Q: The target is methylglyoxal synthase from Clostridia.

Target sequence: MKIVLLAENRKVDLLTNFCIAYKNLLKKHELISLGHIAPSLERLSGLSISGIATDVNASINYMAARAGYNEIDAVIFLKDPASDSYDRSNILMQACDQNNIPYASNLATAEILVLAIDRGDLDWRELVK

Starting minibinder sequence: GAAELMQESRALTNVLLRPYLALRFLIRTTKSSKEKKGYTKALNAVKKEYKPKFKKLRKAIRKAFKKEMKAAGEKGVDLANLTDEEIIRFLARQ

A model of the two together, with the target as the first chain:
């Protein structure tokens, strides 16, 4: 599966710890993040994570377009409830909703999602893509 | 075009998910080994029915997308292997 891994700035350490904890489940999949986050995620977790080397807004628009064409299977985007940039992630999640792509905006949901992926609950994604 | 075919794929996905998710639930929760085998067989039949339908749609979507990008002056563009620059140009045309 193709999994997007994102976090707002104050949630990057939390995303990193999630990747370390679930490395053995996540390594089975193609992992995509932002160019400014991916190197530290790779270094600290040991996962192979591609990063988009452009500005954050362009990267979110790119991921939303790919999600809209069913080229993404799951999204983890850890949101900061106190962030003034809250609205920028909505286009990616809207594209996910169009294609029944599961997404998680907090750690509890991200854990449920990765465990569901690992037990095959989302294998229908391989049928529709 | 590609957008209209994506709407067909989304509609077909909604038709798939009803029996698919129900059968997954029954497989997880039934205590009977015999009933679990029956539900698993039914789920495999659903997968077998829908797999070729989605494969045909996906092929048509990729073909339509490639044709639309070529008409817009973008050559050799593939949804599965887009470069960052190609994606940025594609988004600028939407």
């Amino acid at each position: 599966m193709k999994i997007v891994l994102l976090a707002e700035n104050r949630k990057v350490d939390l995303l990193t710890n999630f990747c370390i904890a679930y490395k053995n489940l996540l390594k089975k999949h193609e992992l995509i993040s932002l160019g400014h986050i991916a190197p530290s995620l790779e270094r600290l977790s040991g996962l192979s994570i591609s990063g988009i080397a452009t500005d954050v807004n362009a990267s979110i628009n790119y991921m939303a377009a790919r999600a809209g064409y069913n080229e993404i299977d799951a999204v983890i985007f850890l949101k900061d409830p106190a962030s003034d940039s809250y609205d920028r992630s909505n286009i990616l999640m809207q594209a996910c909703d169009q294609n029944n792509i599961p997404y998680a905006s907090n750690l509890a949901t991200a854990e449920i999602l990765v465990l569901a992926i690992d037990r095959g609950d989302l294998d229908w994604r391989e049928l529709v893509k | 075009g590609a957008a209209e075919l994506m709407q067909e794929s989304r509609a077909l996905t909604n038709v798939l998910l009803r029996p698919y998710l129900a059968l997954r639930f029954l497989i997880r929760t039934t205590k009977s080994s015999k009933e679990k085998k029956g539900y698993t067989k039914a789920l495999n039949a659903v997968k077998k029915e829908y797999k070729p339908k989605f494969k045909k749609l996906r092929k048509a979507i990729r073909k339509a997308f490639k044709k639309e990008m070529k008409a817009a002056g973008e050559k050799g563009v593939d949804l599965a292997n887009l470069t960052d620059e190609e994606i940025i140009r594609f988004l600028a045309r939407q």

All structures and effects on binding here come from a prediction model, not from experiments. What happens with the binder substitutions L16G and E35K?

A: This mutant comes out far ahead in the prediction and becomes the baseline. Glycine removes a helix 1 side chain that rests on target L127, while position 35 in helix 2 has no lasting contact either way. The binder shifts, giving up some contacts, including its R62 salt bridge to target E71, but its D84 and E85 gain hydrogen bonds to target Y69 and Y62. Losing the leucine may let helix 3 settle closer, though neither substitution is tested alone.

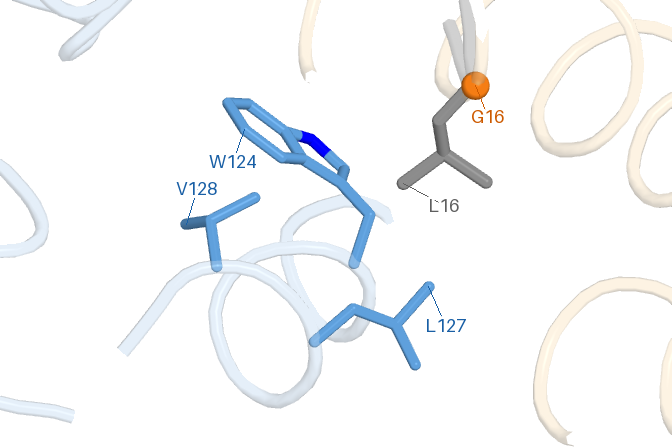
L16G near target W124, L127 and V128, with the old side chain gray, the new one orange and target residues blue. These views use one predicted model apiece and draw its polar contacts as dashes; the text follows the consensus of the predictions, so the two can differ.

Q: What about R58E with I88F?

A: It ranks lower than the baseline. In helix 2, R58 lies against target Y69, whereas glutamate only grazes target K129. In helix 3, I88 nestles among target Y62, A65, R66, Y69 and E71, and phenylalanine keeps all but A65. Binder D84 also loses its hydrogen bond, suggesting a looser hold on target Y69.

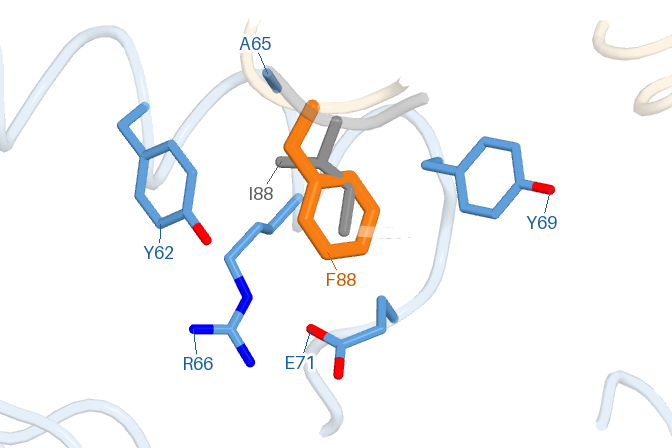
I88F among target Y62, A65, R66, Y69 and E71.

Q: How do Y20M and F54M fare?

A: By the model, this mutant is far less likely to bind. In the baseline, Y20 in helix 1 covers target W124 and L127, and F54 in helix 2 covers target L127 and V128. With both methionines, the binder cannot be placed reliably, so its new contacts are unknown. Flexible chains may replace these broad rings poorly.

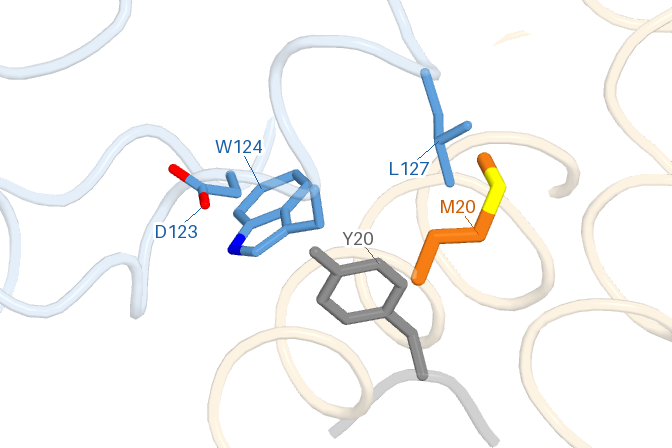
Y20M laid onto the baseline pose, with target D123, W124 and L127.

Q: And M6V with F65W?

A: It falls far behind in the prediction. Valine in helix 1 sits against target Y69, which M6 only brushes, and position 65 in helix 2 touches that tyrosine with either ring. However, the binder shifts, and its R24 loses a salt bridge to target D121 and a hydrogen bond to the target's R119 backbone. Reshaping one end of the interface seems to disturb the other.

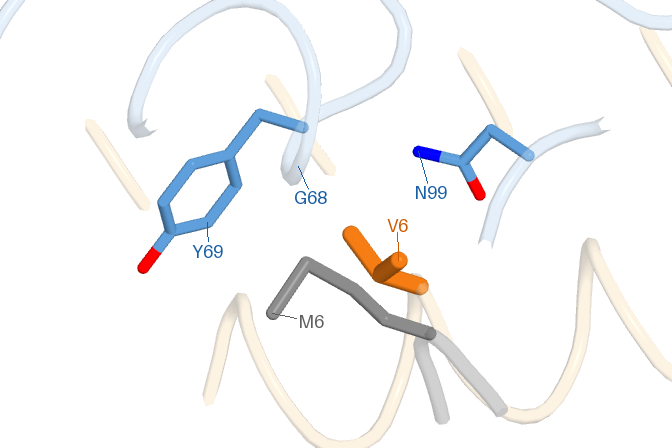
M6V beside target G68, Y69 and N99.

Q: What do M6R and R58H do?

A: They are predicted to impair binding greatly. Position 6 stays marginal, just reaching target G68, while the shorter histidine keeps little of R58's contact with target Y69. Binder R10 also loses its hydrogen bonds to the target's N99 and G68 backbone, which may account for part of the drop.

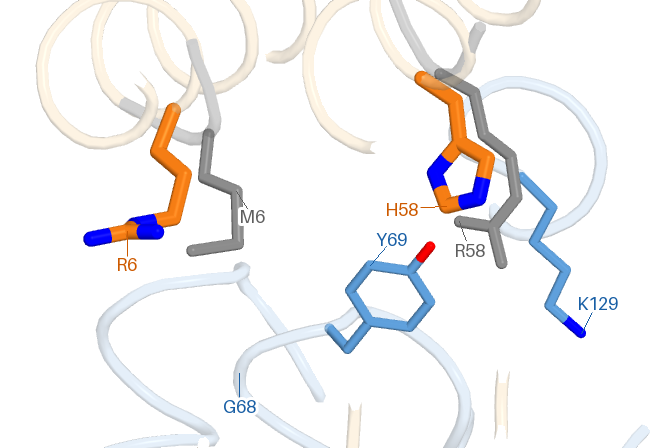
R58H and M6R with target G68, Y69 and K129.

Q: Where does R24H with R62H land?

A: It ranks about level, and the baseline stays. In helix 1, R24 forms a salt bridge with target D121 and also contacts target R119 and G120; histidine keeps D121 as a partner through a hydrogen bond. Position 62 in helix 2 only skims target Y69 either way. A hydrogen bond may therefore be enough at position 24.

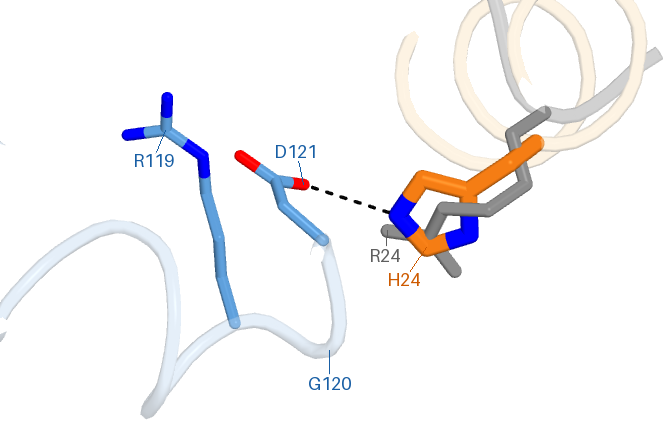
R24H near target R119, G120 and D121.

Q: What follows from L17V and D84E?

A: The mutant ranks far lower. Valine in helix 1 still touches target W124, as leucine does. Glutamate in helix 3, however, loses D84's hydrogen bond and packing with target Y69 and merely brushes target A53. The binder moves, and its N14 loses a hydrogen bond to target N100. Conserving charge and hydrophobicity apparently does not conserve the fit.

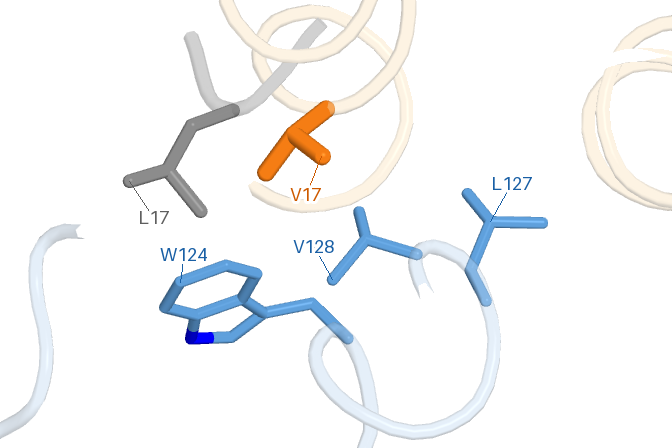
L17V beside target W124, L127 and V128.

Q: How about R28E with F54L?

A: Binding becomes much less likely, by the model, which finds no dependable placement for this mutant. In the baseline, R28 in helix 1 pairs with target D121, so glutamate could turn attraction into repulsion. Leucine also removes the F54 ring that covers target L127 and V128. Either loss could matter.

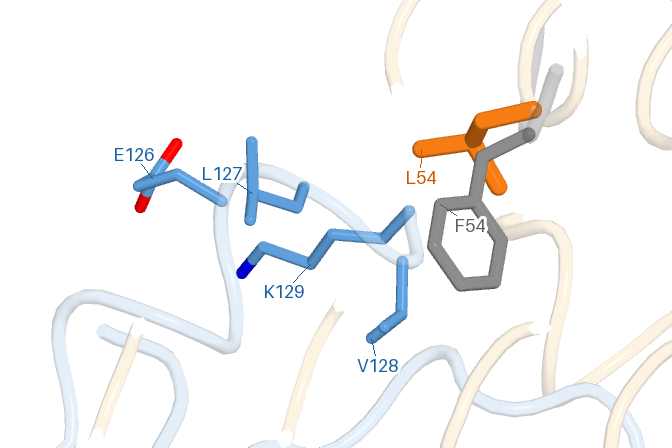
F54L laid onto the baseline pose, with target E126, L127, V128 and K129.

Q: And S9T with P19K?

A: These are predicted to improve binding, and both join the baseline. They sit in helix 1: T9 just reaches target N70, where serine has no stable contact, and position 19 stays clear of the target. Nearby, binder T13 moves from target V128 to W124, and binder R24 switches its hydrogen bond from the backbone of target R119 to that of D121. Removing proline may make the helix more regular, but the contacts do not settle the cause.

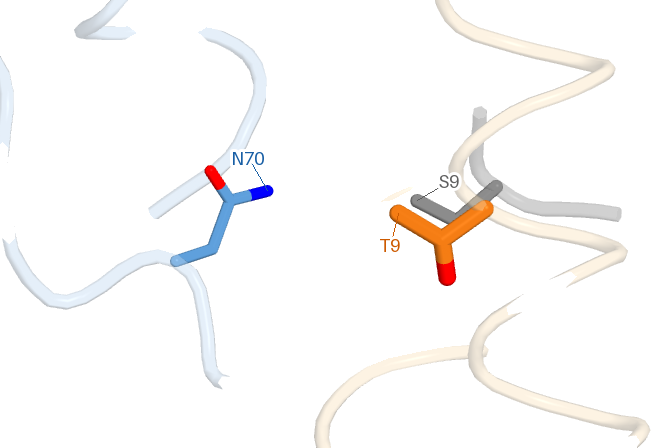
S9T near target N70.

Q: What is the effect of R58G and D84T?

A: The mutant comes out far behind in the prediction. In the new baseline, binder R58 rests on target Y69, hydrogen bonds to its backbone and forms a salt bridge with target E71, while binder D84 hydrogen bonds to the same tyrosine. Neither replacement holds a target contact, and the binder shifts. Glycine may also weaken helix 2.

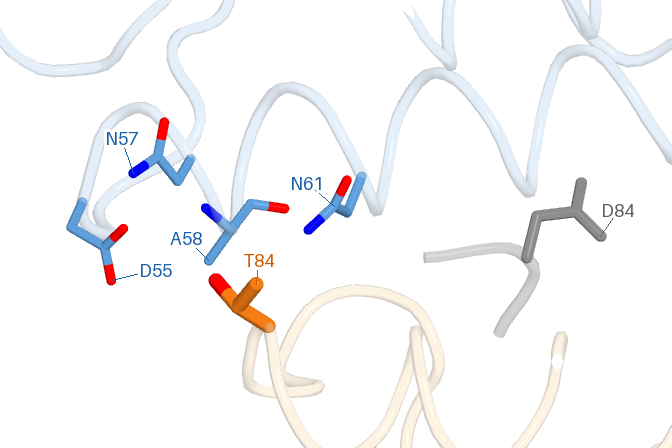
D84T with the old binder laid onto the new pose, near target D55, N57, A58 and N61.

Q: How does Y20F with L91Q compare?

A: It ranks far below the baseline. Without the hydroxyl, binder F20 keeps target W124 but loses L127. In helix 3, L91 rests on target A65, whereas the polar glutamine meets target N61 instead. Each substitution gives up a nonpolar contact, and their shares of the loss cannot be separated.

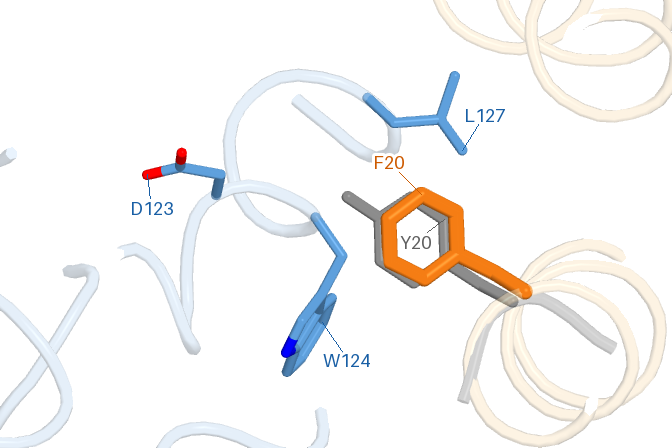
Y20F beside target D123, W124 and L127.

Q: What about R62W and A92W?

A: A large impairment of binding is predicted. Both original residues touch the target only lightly, while W62 in helix 2 presses on target E71 and W92 in helix 3 on target A65. Although other contacts also appear, binder T13 leaves target W124 and binder N14 loses its bond to target N100. The added bulk may unseat that stretch of helix 1.

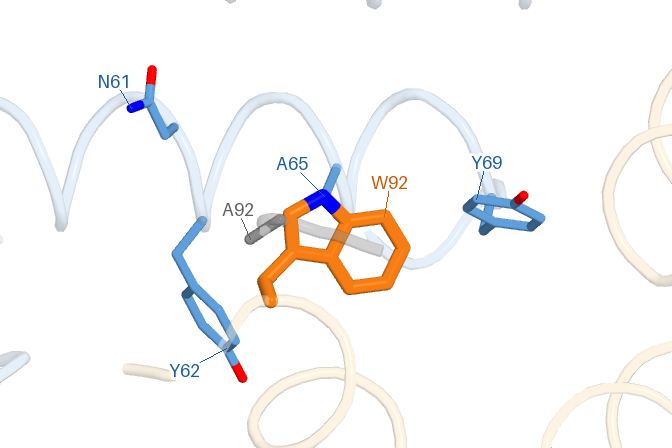
A92W near target N61, Y62, A65 and Y69.

Q: And I87V with R89W?

A: By the model, it is much less likely to bind. Both substitutions sit in helix 3. The shorter valine loses I87's contact with target Y69, and tryptophan only grazes target Y62, which R89 lies against. Binder T13 and N14 again lose their partners, so the disturbance appears to spread beyond the tyrosines.

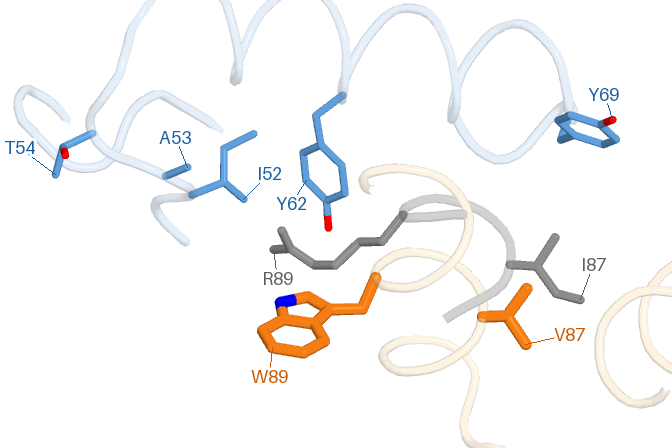
R89W and I87V with target I52, A53, T54, Y62 and Y69.

Q: What do T13E and I88T bring?

A: They put the mutant far behind in the prediction. Position 13 in helix 1 trades target W124 for V128. The smaller, polar threonine at 88 loses the whole patch that isoleucine occupies around target Y62 and Y69. The binder shifts and its R10 and N14 lose hydrogen bonds, consistent with the removal of a hydrophobic anchor, though the new charge may contribute.

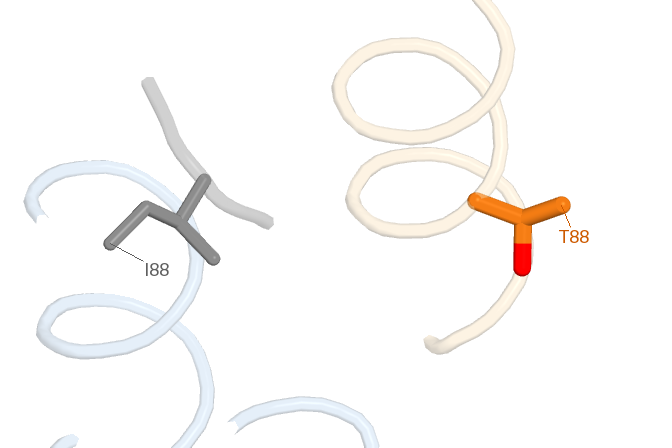
I88T with the old binder laid onto the new pose and no target residue near enough to draw.

Q: How do R10T and I88L fare?

A: The pair ranks lower. In helix 1, the long R10 hydrogen bonds to the target's N99 and G68 backbone; threonine keeps the contact with target Q98 and bonds to its backbone instead. Leucine at 88 retains target Y62, R66 and Y69 but loses A65 and E71, suggesting that shape matters there as well as hydrophobicity.

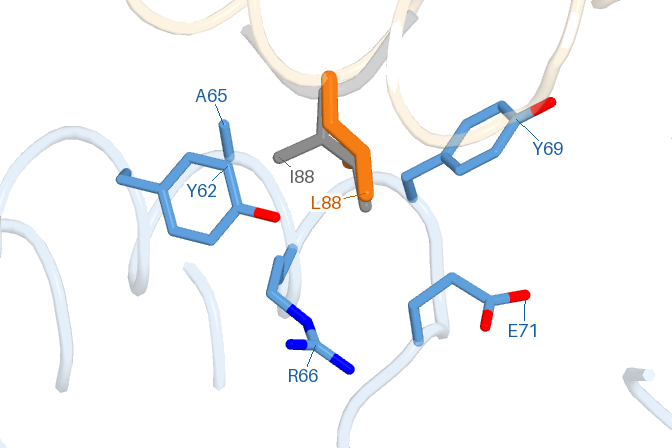
I88L among target Y62, A65, R66, Y69 and E71.

Q: What happens with L17N and K47R?

A: Predicted binding is greatly impaired. Binder L17 lies against target N100 and W124, and asparagine keeps only W124. In helix 2, arginine preserves K47's contact with target L127 and adds a salt bridge to target E126, but binder R10 loses its hydrogen bonds. The new bridge apparently cannot offset that loss and a polar group on a largely nonpolar surface.

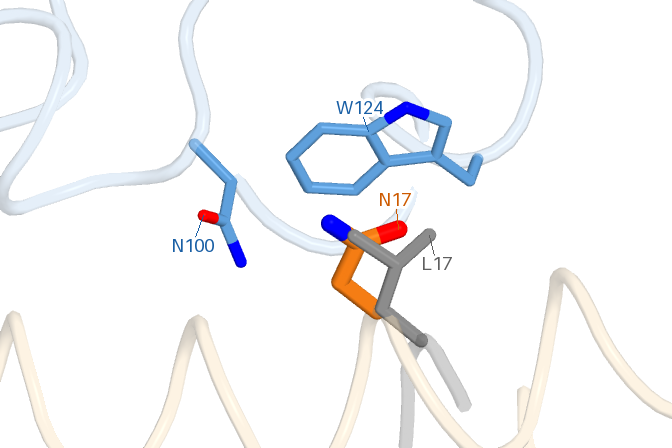
L17N beside target N100 and W124.

Q: And R10E with K51E?

A: This mutant ranks much lower. Binder E10 loses arginine's hydrogen bonds to target G68 and N99, making only glancing contact with target D97 and Q98. Position 51 in helix 2 still touches target L127. Glutamate cannot donate hydrogen bonds as arginine does, and target D97 may repel it, although K51E could also contribute.

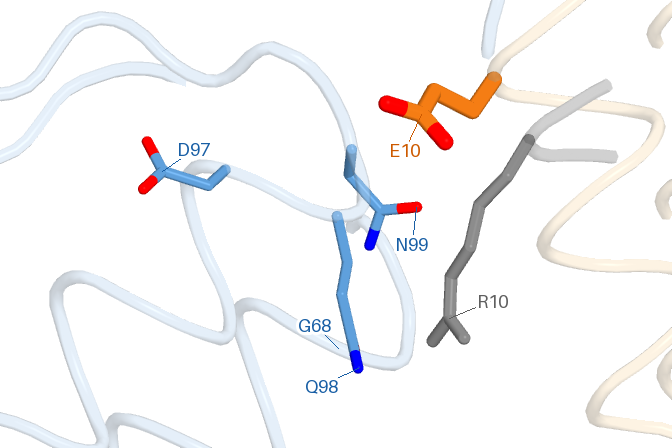
R10E near target G68, D97, Q98 and N99.

Q: Which design ranks highest overall?

A: The baseline carrying S9T, L16G, P19K and E35K, which the model finds far more likely to bind than the start.

Its sequence: GAAELMQETRALTNVGLRKYLALRFLIRTTKSSKKKKGYTKALNAVKKEYKPKFKKLRKAIRKAFKKEMKAAGEKGVDLANLTDEEIIRFLARQ

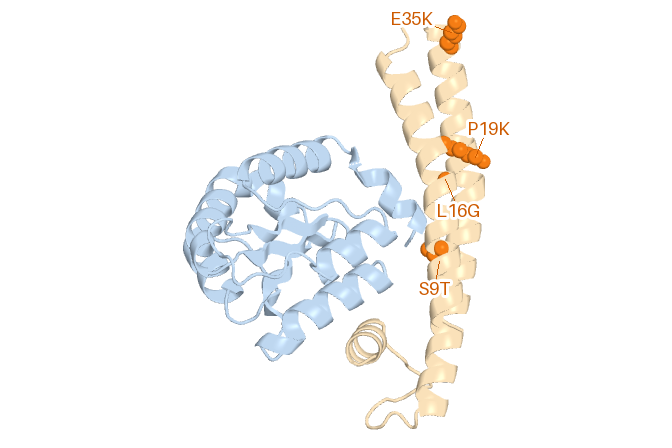
The final complex, with the target pale blue, the binder pale orange and side chains that differ from the start as orange spheres.

Q: What does this target want from a binder?

A: The predictions favor covering two largely nonpolar patches and making hydrogen bonds between them, though paired substitutions leave each position's role an inference. Around target Y62, A65 and Y69, they favor isoleucines at binder 87 and 88 and leucine at 91, bordered by binder R58, F65, D84, E85 and R89. Around target W124, L127 and V128, they favor leucine at binder 17, tyrosine at 20 and phenylalanine at 54.

Between the patches, a long donor such as binder R10 suits target G68 and N99, and binder N14 suits target N100. Target D121 is best met by a positive charge at binder 28 and arginine or histidine at 24.

The predictions disfavor acids at binder 10, 28 or 58, polar replacements at 17, 88 or 91, and tryptophans at 62, 65, 89 or 92. The favored mutants leave all these side chains intact and change positions that end up making little or no contact with the target.